Side-chain replacements in a nanobody against an Acetobacter malorum protein

The target is a cyclic nucleotide-binding domain-containing protein, or one domain of it: MFSALRLFDGVSKREKRVLLSSVKKTMFAPGVILFKKNDKPKNLWIVFDGIIHLRSPHPEKKENITVMSMITGDFLLPAAVVTRQPYLLEAYCASAATMLQIDANIIDVLCSLHSSFAAEAQ

The starting nanobody is: QVQLQESGGGLVQPGGSLRLSCAASGSDGIIDVMGWYRQAPGKQREPVAISNRDGDTMYAEPVKGRFTISRDNAQNKVYLQMNSLKPEDTAVYYCWLYILEPSAQSWGQGTQVTVSS

The two are predicted to dock like this:
Amino acid sequence: MFSALRLFDGVSKREKRVLLSSVKKTMFAPGVILFKKNDKPKNLWIVFDGIIHLRSPHPEKKENITVMSMITGDFLLPAAVVTRQPYLLEAYCASAATMLQIDANIIDVLCSLHSSFAAEAQ
Amino acid sequence: QVQLQESGGGLVQPGGSLRLSCAASGSDGIIDVMGWYRQAPGKQREPVAISNRDGDTMYAEPVKGRFTISRDNAQNKVYLQMNSLKPEDTAVYYCWLYILEPSAQSWGQGTQVTVSS
Repeated sequence: MFSALRLFDGVSKREKRVLLSSVKKTMFAPGVILFKKNDKPKNLWIVFDGIIHLRSPHPEKKENITVMSMITGDFLLPAAVVTRQPYLLEAYCASAATMLQIDANIIDVLCSLHSSFAAEAQ
Repeated sequence: QVQLQESGGGLVQPGGSLRLSCAASGSDGIIDVMGWYRQAPGKQREPVAISNRDGDTMYAEPVKGRFTISRDNAQNKVYLQMNSLKPEDTAVYYCWLYILEPSAQSWGQGTQVTVSS
């Protein structure tokens, strides 16, 4: 769980192990859309292998504009998940991809428990 | 469909102890995380303690050092030992679980804990 855990650097080693036990690993074919713009986040997505394009619809053409290419270790729009806001971009599998996902409800639990957690108590 | 049954709530004096129990039934798979939430009158439901199958735990700061979560994986039970109880611990306590595959969570009906002199 390489880069994913750095998002939670204030989280103790024991708490990270709880998080890791809730990680699902899934392979996706090229062309799969993991989430669309305006979808409510259901998962925190992390790239384990492959290339994910974060895309926006072109306002005038029937095509999508790739805003960012995400690779191994990258989080897909983690701010949307933490703040419970709709996604501003869609996530497209530009290659076959292996993704790690953590249910947003688990992220909510961690954020709730961590916000009450004193630094010395970690 | 997973069903959760809590027990062990009640009335206790400040400084006292209670042990909550929760049994999960009807699970077709592994229960990855089990835990306890609580809701005091006029407040939002908040997590208290959670545990994965390996015995790793997380606790809310107000209960750290006073409460201990444990689980019996063979019987799909989770326990909350509550020591040094304070009036601020008065709440309905809910058993909660999370199943990774397929992703799901379930809630118990709650058990009242009242800490009063």

The site spans two helical stretches of the target, around Val18 and Val109, and neighbouring strands carrying Lys24 and Asp103. Its hydrophobic side chains meet the nanobody's framework and its binding loops CDR2 and CDR3, while charged residues offer polar partners. Both chains are numbered sequentially, without an antibody numbering scheme.

All structures and binding outcomes here are computed predictions, and none comes from an experiment. Each trial alters the incumbent, the best nanobody so far, and is compared with it.

Trial 1 combines Val33Gln in CDR1 with Tyr98Phe in CDR3 and is predicted to bind far more weakly. Val33 grazes target Ser21 and Ser22, and Tyr98 rests against target Asp103 and Ile106. The variant has no reliable pose, so neither the added amide nor the missing hydroxyl can be singled out.

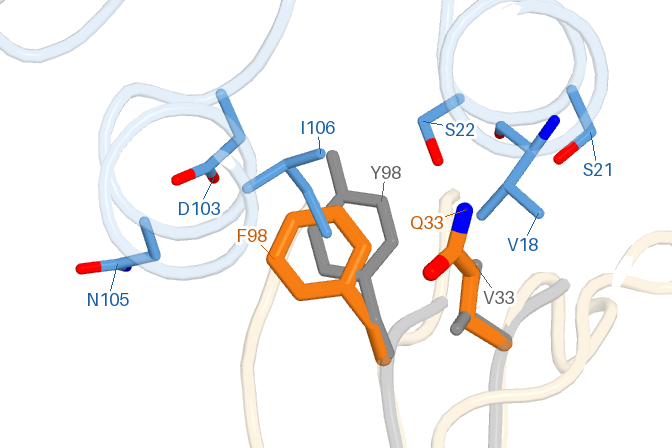
Val33Gln and Tyr98Phe, overlaid on the earlier pose near target Ser21, Ser22, Asp103 and Ile106, with old side chains gray, new ones orange and target residues blue. Throughout, dashed lines are the polar contacts of just the one model drawn; only those that persist from model to model count as bonds in the text.

Trial 2, Leu100Ile in CDR3, is expected to reduce affinity. Leu100 lies against target Val23 and Lys24. Isoleucine branches closer to the backbone and may fit less well, although its placement is uncertain.

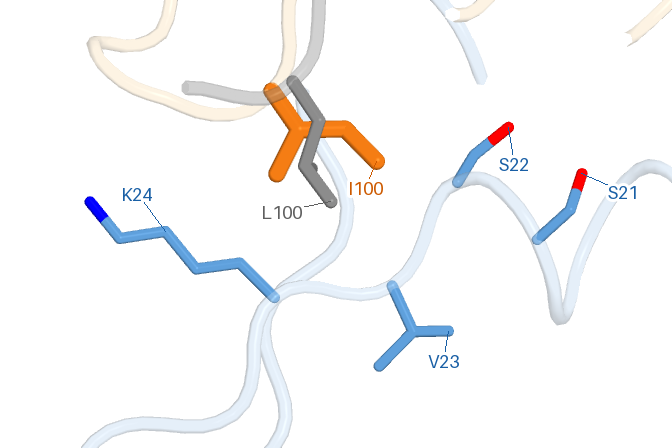
Leu100Ile beside target Val23 and Lys24.

Trial 3 pairs Asp56Gly in CDR2 with Ser103Asn in CDR3, and predicted affinity falls sharply. Asp56 forms a salt bridge with target Arg17, whereas Ser103 only brushes target Lys24 and Asp103. No dependable pose emerges, but glycine cannot supply that bridge, a plausible cost.

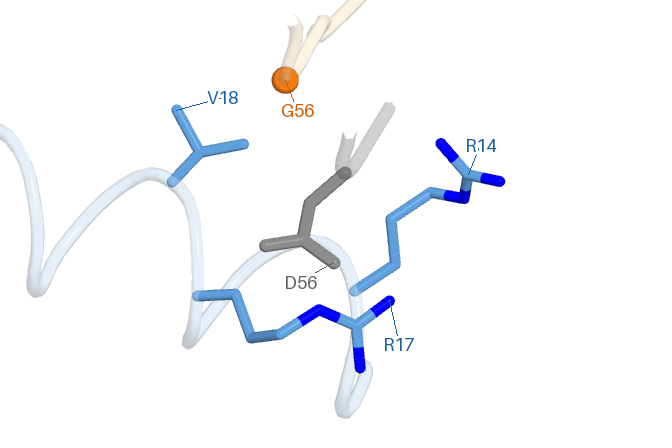
Asp56Gly near target Arg14, Arg17 and Val18.

In trial 4, Ile50Gln in CDR2 and Glu101Phe in CDR3 are expected to reduce affinity greatly. Ile50 covers target Val18 and Val109, and Glu101 pairs with target Lys24. The new arrangement is unresolved, but either polarity on a hydrophobic patch or the missing charge could hurt.

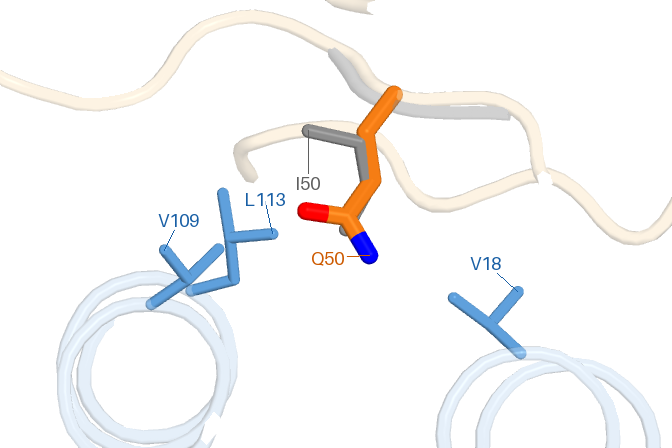
Ile50Gln overlaid on the earlier pose, near target Val18, Val109 and Leu113.

Trial 5 makes Asp56Met alone and is predicted to bind much more weakly. The variant cannot be placed with confidence, but methionine has no charge to offer target Arg17. This isolated change suggests that the aspartate's salt bridge matters.

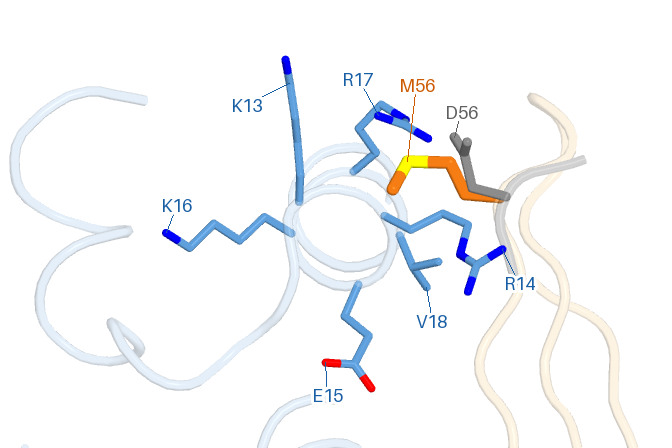
Asp56Met near target Arg14, Arg17 and Val18.

Trial 6 brings Asn52Ser and Met58Ile into CDR2, with a large expected loss of affinity. Asn52 touches target Ser21, while Met58 reaches target Glu15, Val18, Leu110 and Leu113. Both replacements shorten the reach of a side chain, but without a trustworthy pose the cause stays open.

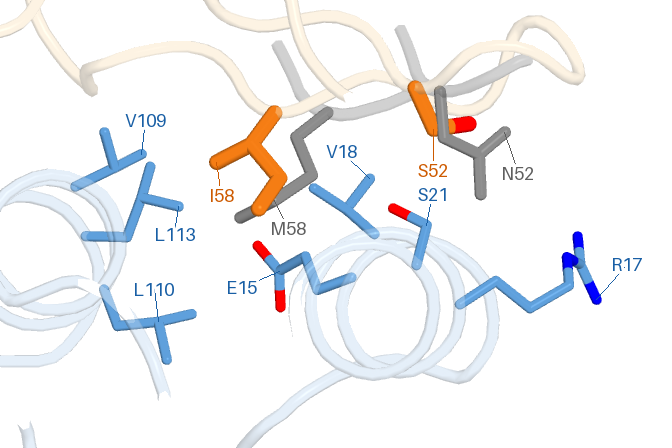
Asn52Ser and Met58Ile among target Glu15, Val18, Ser21, Leu110 and Leu113.

With Ile50Met and Asp56Glu, trial 7 is predicted to bind far more weakly. Methionine remains hydrophobic, as suits target Val18 and Val109, and glutamate retains the charge that attracts target Arg17. Shape or length may therefore matter at one or both positions, though the new contacts are unknown.

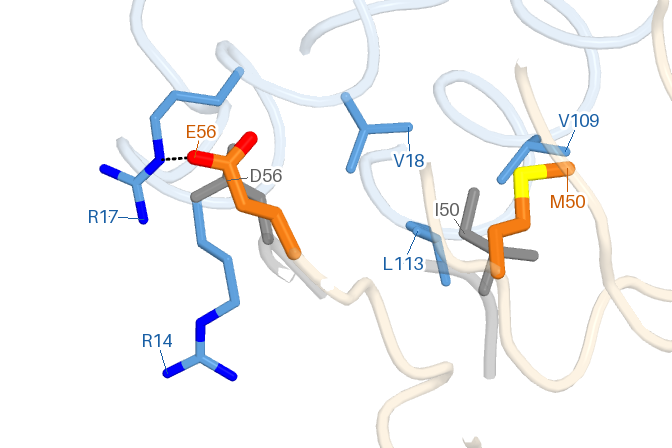
Ile50Met and Asp56Glu near target Arg17, Val18 and Val109.

Trial 8 joins Tyr98Phe to Glu101Tyr and is expected to reduce affinity. It removes a hydroxyl near target Asp103 and the charge facing target Lys24. The pose is uncertain, and either loss could contribute.

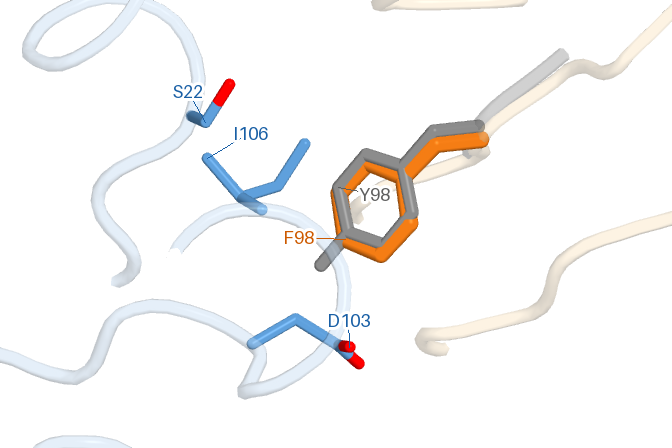
Tyr98Phe beside target Ser22, Asp103 and Ile106.

Trial 9, Asn52Asp with Leu100Gln, lowers predicted affinity markedly. It puts a negative charge where asparagine meets target Ser21 and an amide where leucine meets target Val23 and Lys24. No credible pose is available to separate their effects.

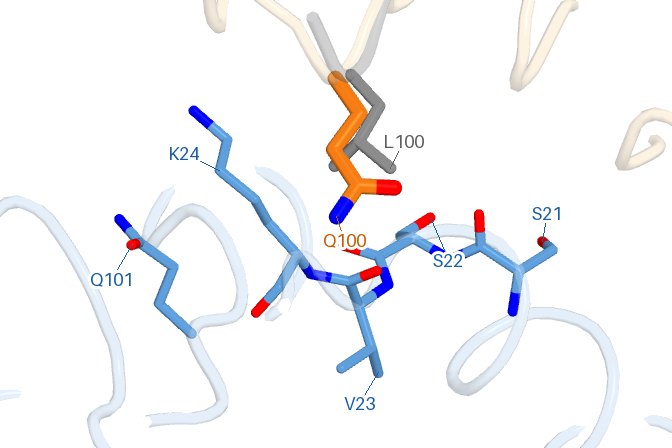
Leu100Gln overlaid on the earlier pose, near target Ser21, Val23 and Lys24.

Trial 10, Leu100Arg, is predicted to bind more tightly. Where leucine offers only nonpolar contact, arginine hydrogen bonds to the backbone of target Ser21 and Val23 and lies against Ser22 and Val23. Its long reach and multiple donors probably suit the carbonyls exposed where the helix ends. This variant becomes the incumbent.

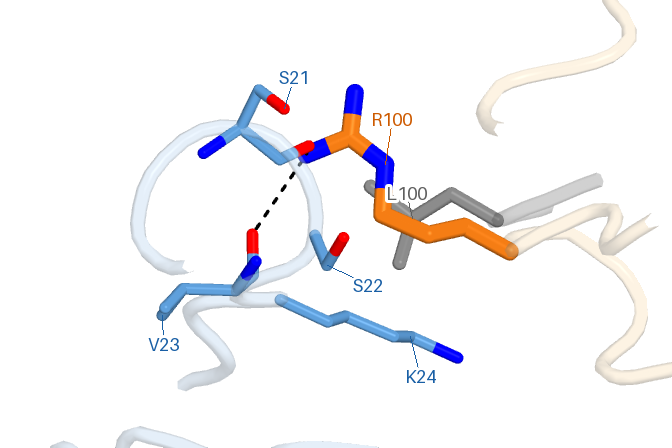
Leu100Arg beside target Ser21, Ser22, Val23 and Lys24.

Trial 11, Tyr98Asn, leaves predicted affinity about the same. Asparagine hydrogen bonds to target Asp103 but gives up the ring's contact with target Ile106. Elsewhere, nanobody Tyr37 gains hydrogen bonds to target Asn105 and Asp108, while nanobody Asp56, Trp96 and Arg100 each lose some packing. Gains and losses appear to cancel, and Tyr98 stays.

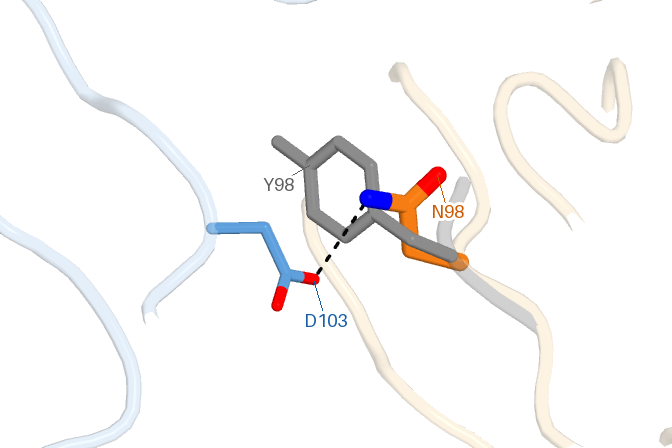
Tyr98Asn beside target Asp103, with the old nanobody overlaid on the new pose.

In trial 12, Asn52Met and Ser103Arg are expected to reduce affinity. In the incumbent, Asn52 contacts target Val18 and Ser21, and Ser103 hydrogen bonds to target Asp103. Arginine might seem a natural partner for that aspartate, but the variant yields no reliable pose to support such a pairing.

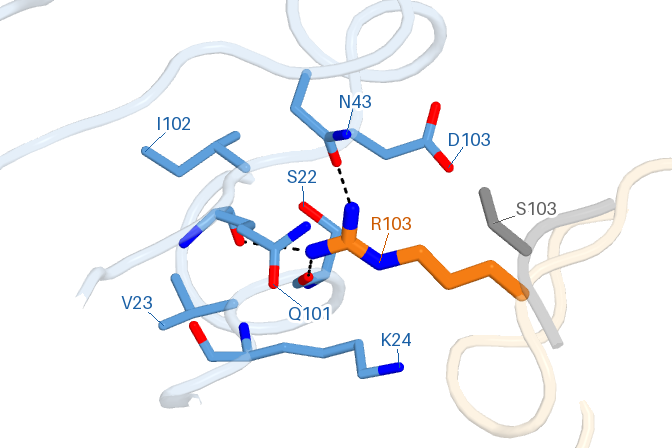
Ser103Arg near target Lys24, Asn43, Gln101 and Asp103.

Trial 13 introduces Asn52Phe and Ser103His and is predicted to bind much more weakly. Rings replace small polar groups facing target Ser21 and Asp103. Crowding is possible, but the geometry is too uncertain to show it.

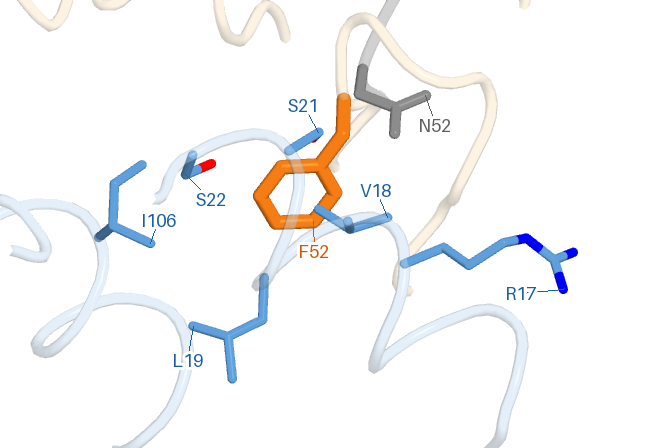
Asn52Phe overlaid on the earlier pose, near target Arg17, Val18 and Ser21.

Trial 14 combines Val33Ile with Thr57Ala in CDR2 and is expected to enhance affinity. Val33 grazes target Ile106, and the larger isoleucine also brushes target Val18, Ser21 and Ser22. Alanine, like threonine, only skims target Arg14, Glu15 and Val18. These light contacts explain little, but nanobody Asn52 gains a hydrogen bond to the backbone of target Arg17, hinting at an indirect effect. Both replacements enter the incumbent.

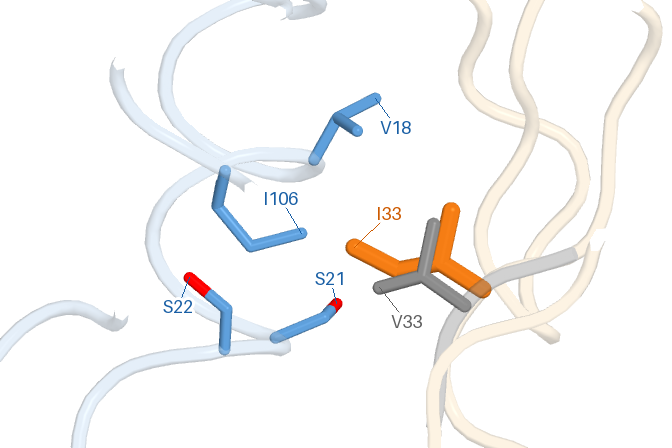
Val33Ile near target Val18, Ser21, Ser22 and Ile106.

With Met58Val and Ser103Gln, trial 15 is predicted to bind more tightly. Valine keeps methionine's contacts with target Glu15, Val18 and Leu113 but loses Leu110. Ser103 makes only glancing contacts in this incumbent, whereas the longer glutamine hydrogen bonds to target Asn43 and Gln101 and rests on target Asp103. Nanobody Tyr98 also gains a hydrogen bond to that aspartate, while Arg100 loses contact with target Lys24. The added polar bonds may explain the gain, although neither replacement is tested alone. Both are carried forward.

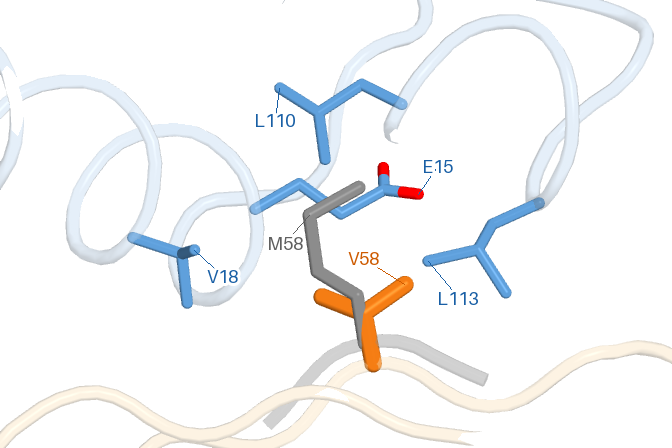
Met58Val near target Glu15, Val18, Leu110 and Leu113.

Trial 16, Asn52Gly with Gln103Asn, is expected to reduce affinity. Glycine forfeits hydrogen bonds to target Ser21 and the Arg17 backbone. The shorter amide at 103 still bonds to target Asn43 and now touches Lys24, but misses target Gln101, and nanobody Tyr98 loses its bond to target Asp103. New packing by nanobody Asp32 and Ile33 apparently fails to compensate.

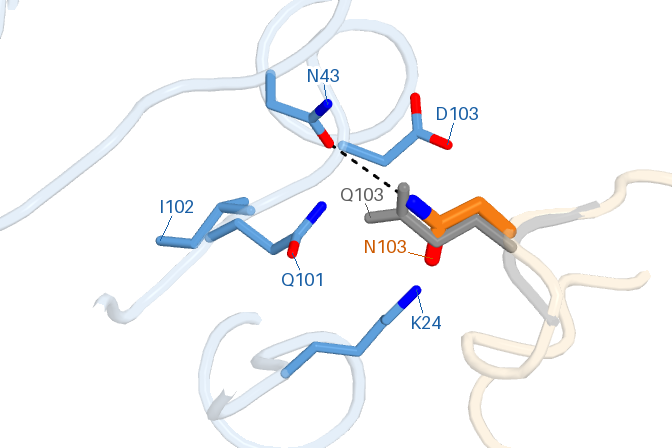
Gln103Asn near target Lys24, Asn43, Gln101 and Asp103.

Trial 17 pairs Gly29Tyr in CDR1 with Ala104Gly in CDR3, and predicted affinity is essentially unchanged. Position 29 has no persistent target contact before or after, and Gly104 merely grazes target Asp103, which may explain the indifference. Nanobody Glu101 adds packing against target Lys24, but neither replacement is kept.

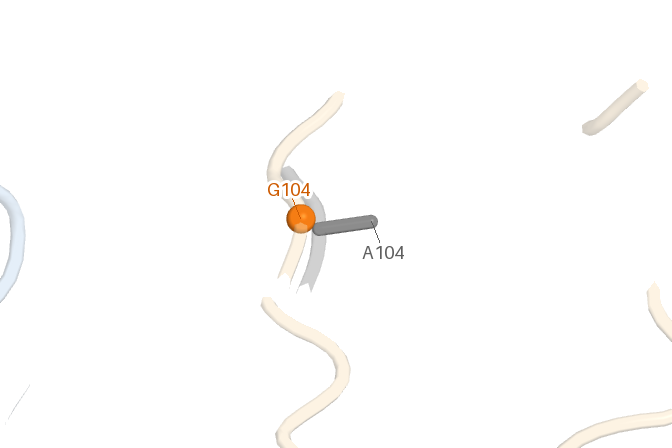
Ala104Gly, with no target residue close enough to be drawn.

Trial 18, Tyr98Trp with Ala104Gly, is predicted to bind more weakly. Tryptophan preserves tyrosine's contacts with target Ser22, Asp103 and Ile106, including the hydrogen bond, and position 104 stays clear of the target. However, nanobody Asn52 loses its bond to the target Arg17 backbone, and nanobody Trp96 and Arg100 lose contact with target Val109 and Ser22, respectively. Since Ala104Gly is tolerated in trial 17, the bulkier ring is the likelier cause, perhaps by shifting the interface.

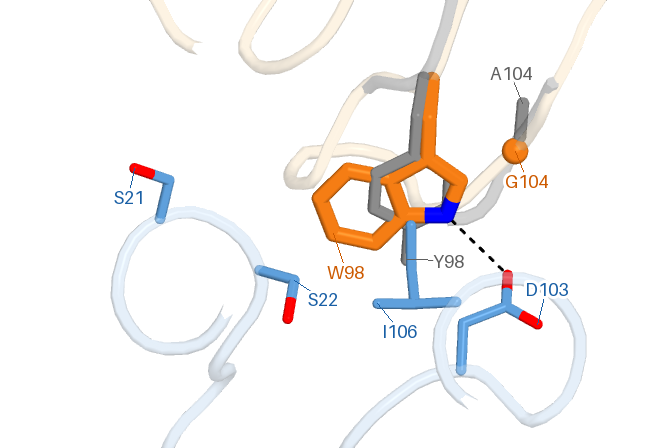
Tyr98Trp and Ala104Gly, with target Ser21, Ser22, Asp103 and Ile106.

The best design overall comes from trial 15 and carries Val33Ile, Thr57Ala, Met58Val, Leu100Arg and Ser103Gln. It has a confidently modelled interface and is predicted to bind far more tightly than the starting nanobody.

Its sequence is: QVQLQESGGGLVQPGGSLRLSCAASGSDGIIDIMGWYRQAPGKQREPVAISNRDGDAVYAEPVKGRFTISRDNAQNKVYLQMNSLKPEDTAVYYCWLYIREPQAQSWGQGTQVTVSS

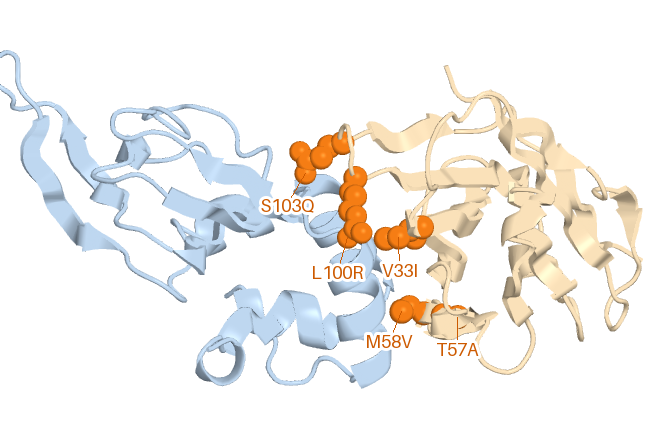
The whole final complex, with the target pale blue, the nanobody pale orange and side chains that differ from the start as orange spheres.

Against this target, the predictions favor a hydrophobic centre bordered by well-placed polar groups. Nanobody Pro47, Ile50, Val58 and Trp96 together cover target Val18, Ile106, Val109 and Leu113. Around them, the preferred nanobody residues are aspartate at 56 for target Arg17, glutamate at 101 for target Lys24, and arginine at 100 for the backbone of target Ser21 and Val23. Asparagine at 52 bonds to target Ser21 and the Arg17 backbone, and glutamine at 103 reaches target Asn43 and Gln101. Position 98 accepts tyrosine or, in an earlier incumbent, asparagine, each able to bond to target Asp103.

The predictions argue most directly against methionine at 56 and isoleucine at 100. They also discourage replacing Ile50, Asn52 or Glu101, or putting phenylalanine or tryptophan at 98, although that evidence comes from paired replacements. Even a chemically similar side chain can lower predicted affinity here, so reach and shape deserve as much attention as charge and polarity.